The target is a DUF1905 domain-containing protein, possibly a single domain of it. The site lies mostly on its β-strands and combines a hydrophobic patch with polar side chains and neighboring loops.

Target sequence: MVTFSTTLLQLGNNVGIEVPEDIVLGFGVGKRVPVIVTIAGYSYPSTTAVMGGKFLLPLAKEHREASGVSGGETHEVTLTHDTSSRETPVPDDLAEALGTAGVREVFDGLAPSKRKEHVWQVESAKAEATRERRIAKIVDSLG

The binder is a nanobody, which starts as: EVQLVESGGGLVQAGGSLRLSCVASGISLEDKSLAWYRQPPGNERDWVATILEDFILYADSVKGRFTVSRDNAKNTLYLQMNSLEPEDTATYYCWDQDHDIWGQGTLVTVSS

All structures and outcomes here are computed, and none is measured. Numbering is sequential along each chain, not by an antibody scheme.

At the start, the binder's CDR2 covers the patch: Thr50, Leu52 and Leu57 surround target Met51, as does framework Trp47, while Phe55 lies against target Leu11, Asn14, Val15, Gly16 and Leu56. In CDR3, Gln97 hydrogen-bonds to the backbone of target Val50, and Asp98 forms a salt bridge with target Arg32. Each candidate is made from and compared with the parent, the best design so far.

The first candidate, D98L, has lower predicted affinity. Leucine cannot pair with target Arg32 as the carboxylate does, and the binder is no longer placed with confidence. This suggests that the salt bridge helps anchor it.

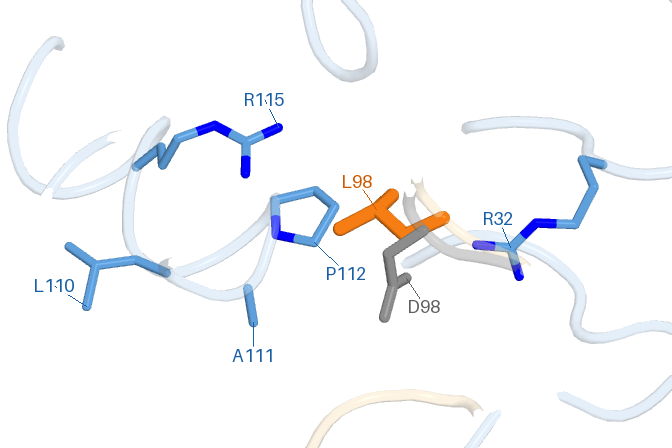
D98L laid onto the parent's pose, with the old side chain gray, the new one orange, and target Arg32, Ala111 and Arg115 among the residues in blue. Dashes in these pictures mark polar contacts in a single prediction; the discussion ignores those that don't recur across predictions.

D98F+H99N also ranks worse. Binder His99 has no stable target contact to lose, but phenylalanine removes the charge facing target Arg32. That is the likelier cause, although the pose is too uncertain to inspect.

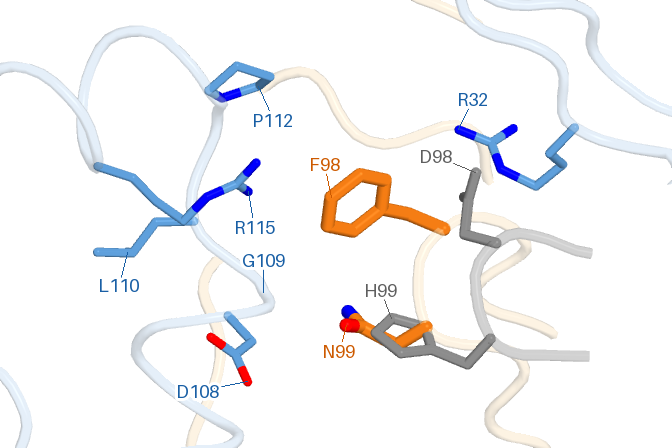
D98F+H99N with target Arg32, Asp108, Pro112 and Arg115.

With L57R+D98V, predicted affinity is lower. The salt bridge goes again, and a charged side chain replaces a leucine resting on target Leu11 and Met51. No reliable pose emerges, and either substitution could be responsible.

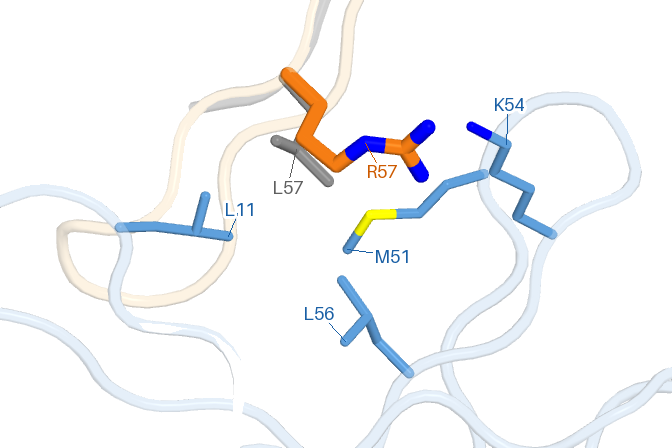
L57R laid onto the parent's pose, beside target Leu11, Met51, Lys54 and Leu56.

T50M ranks worse than the parent. The compact threonine sits against target Met51, whereas methionine leaves the binder's placement uncertain, perhaps because a long side chain lacks room here.

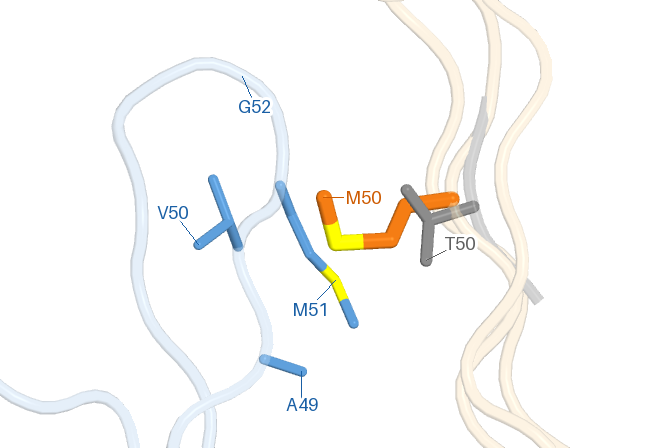
T50M overlaid on the parent's pose, with target Ala49, Val50, Met51 and Gly52.

I27T+Q97V lowers predicted affinity. Ile27 in CDR1 makes no consistent contact, while Gln97 touches target Arg32 and Val50. Valine's side chain cannot reproduce the hydrogen bond to the Val50 backbone, a plausible cost, but the paired substitutions and an unreliable pose leave the cause open.

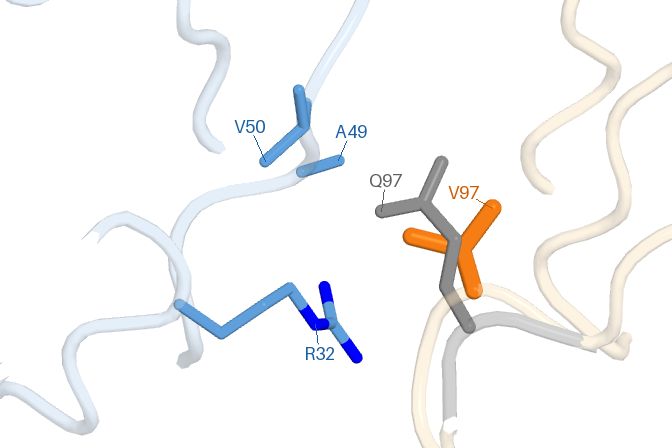
Q97V overlaid on the parent's pose, with target Arg32, Ala49 and Val50.

L57V ranks better and becomes the parent. Valine keeps the leucine's contacts with target Leu11 and Met51, and the backbone of binder Ile56 gains a hydrogen bond to target Asn14. A shorter hydrophobic side chain may let CDR2 settle closer.

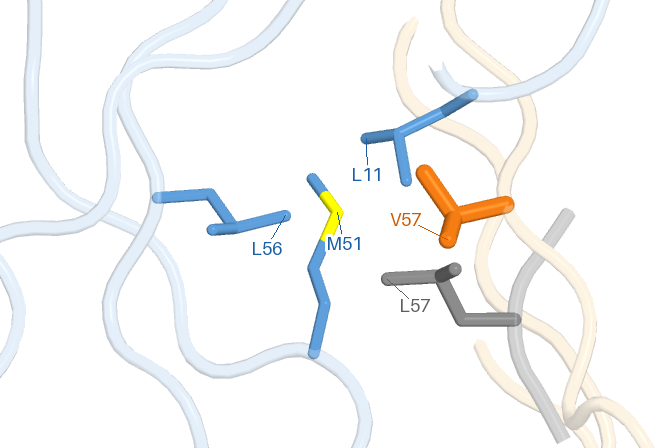
L57V with target Leu11, Met51 and Leu56.

Predicted affinity is higher for S33A+H99N, and both substitutions are carried forward. In CDR1, alanine rests on target Arg32, which serine only grazes. In CDR3, the new amide hydrogen-bonds to target Lys114. Binder Ile27 also reaches target Glu117, and binder Asp98 adds a hydrogen bond to target Ser113. With gains in both loops, neither substitution can take sole credit.

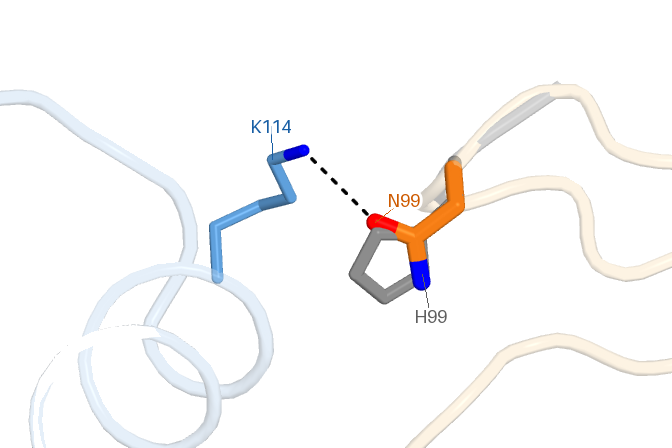
H99N and target Lys114, with the previous binder laid onto the new pose.

F55L+I56A ranks better, giving a new parent. Compared with the ring, leucine adds target Leu11 and Gly16 and gives up Val15, while keeping Asn14, Met51, Leu56 and Pro58. Its flexible, branched shape may suit the patch. The backbone hydrogen bond to target Asn14 moves from binder position 56 to Asp54, and Ala56 makes only glancing contact. Binder Glu53 meets target Pro58, and the binder's Asp31 backbone bonds to target Arg32, although binder Ala33, Trp47 and Val57 lose some packing. The benefit belongs to the pair.

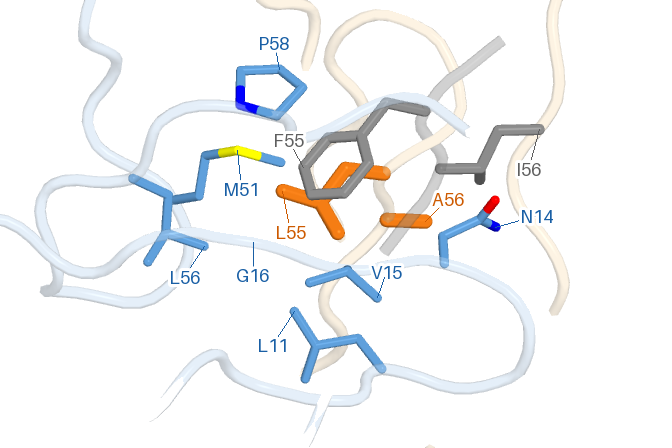
F55L+I56A among target Leu11, Asn14, Met51, Leu56 and Pro58.

For A33Q+L55V, predicted affinity is far lower. Valine may be too short to span the patch that Leu55 covers, and glutamine may crowd the spot where alanine skims target Arg32 and Ala49. There is no dependable pose to distinguish these explanations.

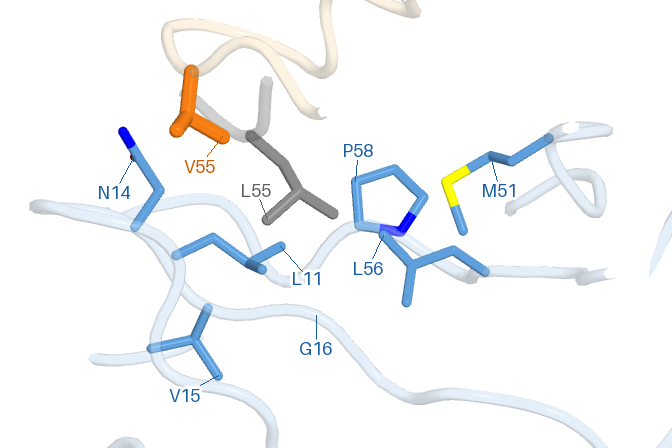
L55V with target Leu11, Gly16, Met51, Leu56 and Pro58.

D54T+D98N ranks worse. Thr54 keeps the backbone hydrogen bond to target Asn14 and also bonds to it through its side chain. Asn98, however, offers target Arg32 a neutral hydrogen bond in place of a salt bridge, and binder Asp31 loses its backbone bond to that arginine. The result fits a need for charge at position 98, though position 54 loses a charge too.

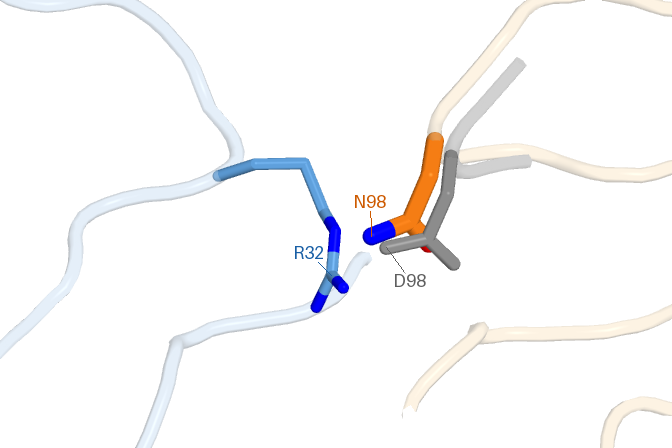
D98N beside target Arg32.

L52Q+V57A leaves predicted affinity about unchanged, so the parent stays. Glutamine trades leucine's contact with target Met51 for hydrogen bonds to target Arg32 and the Thr47 backbone, and still touches Pro58. Alanine, like valine, reaches Met51, and binder Trp47 and Gln97 gain packing. Gains and losses may simply cancel.

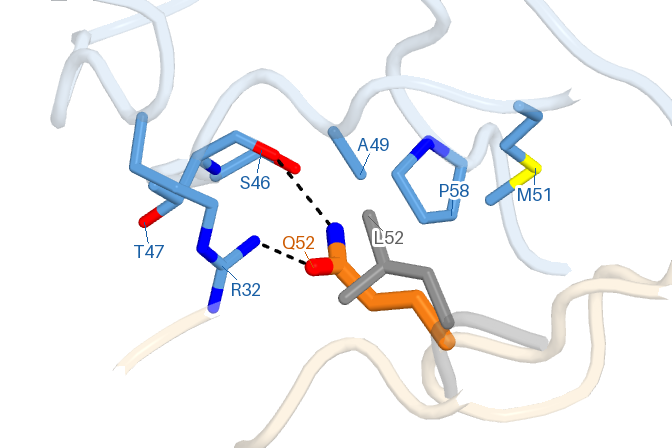
L52Q with target Arg32, Thr47, Met51 and Pro58.

T50K ranks far worse. Threonine's contact with target Met51 gives way to a complex that cannot be modelled confidently. Lysine is long, like methionine, and also brings a charge to a nonpolar contact, which could explain the larger penalty.

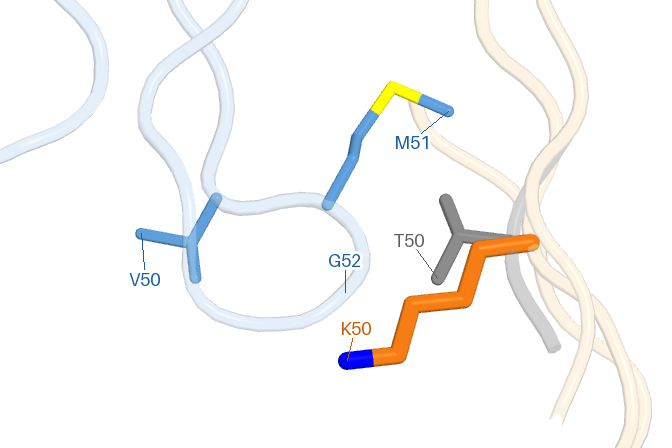
T50K with target Val50, Met51 and Gly52.

The CDR1 candidate D31G+K32L+A33V has higher predicted affinity and takes over as parent. Glycine preserves the hydrogen bond to target Arg32, since a backbone bond needs no side chain. Leu32, like the lysine before it, only brushes the target. Valine packs against Arg32 where alanine hardly reaches, plausibly using the arginine's nonpolar stem. Binder Ile27 and Gln97 lose packing on target Glu117 and Val50, respectively. Val33 shows the clearest new contact, but its contribution is not isolated.

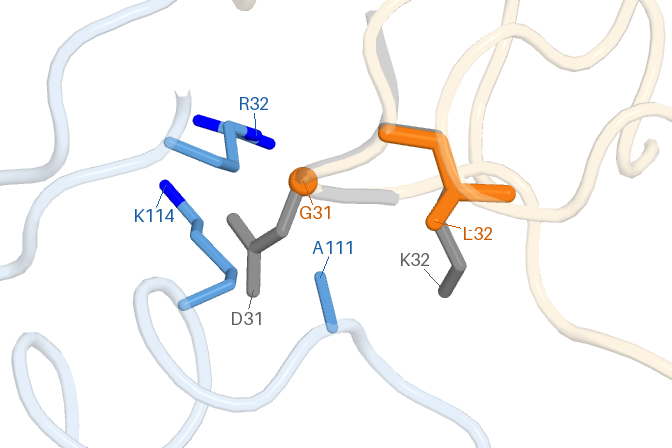
D31G+K32L with target Arg32, Ala111 and Lys114, the previous binder laid onto the new pose.

V33A+L55F+A56T ranks far worse. The binder shifts, and Phe55 misses target Gly16, Met51 and Pro58, all of which leucine touches. Ala33 loosens its hold on target Arg32, and Thr56 merely grazes target Asn14. Binder Gly31 loses its hydrogen bond and Glu53 its packing, and new contacts from Trp47 and Gln97 apparently do not compensate.

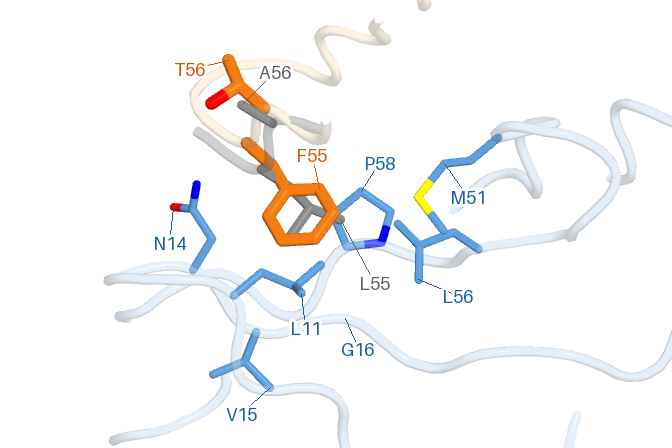
L55F+A56T with target Leu11, Asn14, Gly16, Met51 and Pro58.

With V57F alone, predicted affinity is far lower. Valine touches only target Met51, while the ring also reaches Leu11, Gly52 and Leu56. Yet binder Trp47 loses target Gly52, and binder Leu55 loses target Val15. The bulk may displace its neighbors, though the contacts do not fully explain so large a drop. Touching more residues need not mean fitting better.

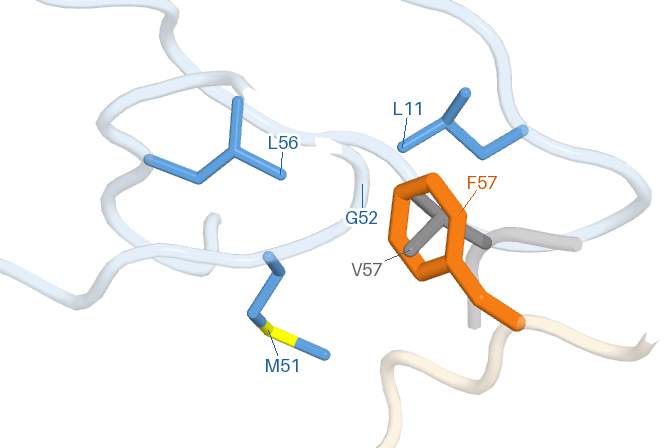
V57F with target Leu11, Met51, Gly52 and Leu56.

E53D+L55F+A56T ranks far below the parent. This time Phe55 touches the same residues as leucine, Thr56 gains a backbone bond to target Asn14, and some packing is added elsewhere. But Asp53 gives up target Pro58 and lies near the like charge of target Glu117, while binder Gly31 again loses its bond to target Arg32. Repulsion and the missing bond may both contribute.

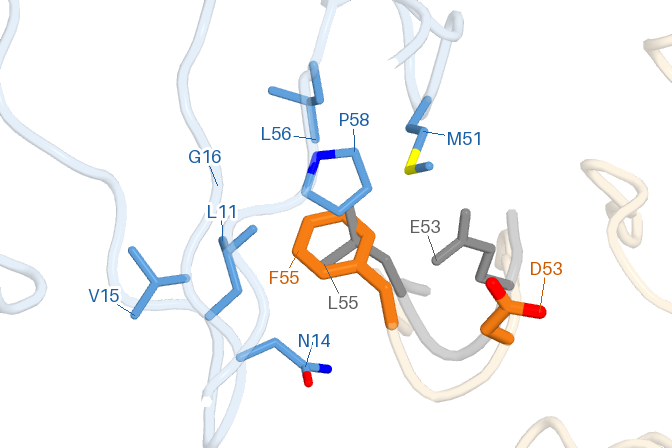
E53D+L55F with target Leu11, Asn14, Met51, Leu56 and Pro58.

The best design overall carries D31G+K32L+S33V+F55L+I56A+L57V+H99N. Its predicted affinity is far higher than the starting design's, and its interface is modelled with confidence.

Final sequence: EVQLVESGGGLVQAGGSLRLSCVASGISLEGLVLAWYRQPPGNERDWVATILEDLAVYADSVKGRFTVSRDNAKNTLYLQMNSLEPEDTATYYCWDQDNDIWGQGTLVTVSS

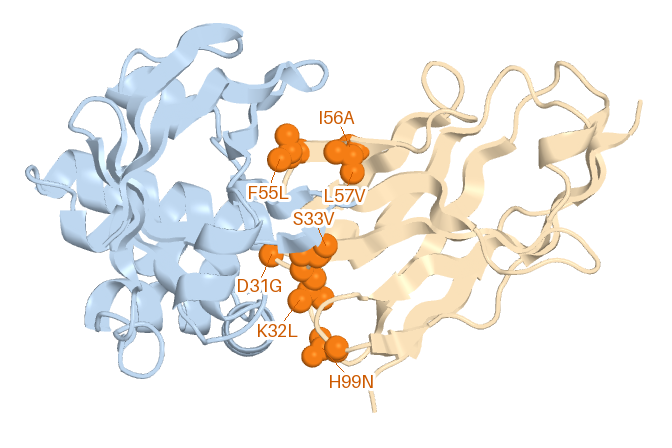
The whole final complex, with the target pale blue, the binder pale orange and side chains that differ from the start as orange spheres.

Against this target, the predictions favor a binder that covers the hydrophobic patch with modestly sized CDR2 side chains. Leucine at binder position 55 spans the patch from target Leu11 to Pro58, in designs that also carry Ala56. Binder Thr50, Leu52 and Val57 surround target Met51, with Glu53 on target Pro58 and Trp47 on target Gly52. Glutamine at 52 and alanine at 57 are tolerated together.

They also favor holding target Arg32 in several ways: a negative charge at binder position 98, a backbone hydrogen bond from position 31 and a small hydrophobic side chain at 33. Hydrogen bonds from the binder's Asp54 backbone to target Asn14, and from binder Gln97 to the target's Val50 backbone, complete the interface. The predictions argue against removing the charge at 98, placing long side chains at 50 or putting a bulky ring at 57. They also disfavor exchanging Leu55 for valine or phenylalanine, though that evidence comes only from combined substitutions.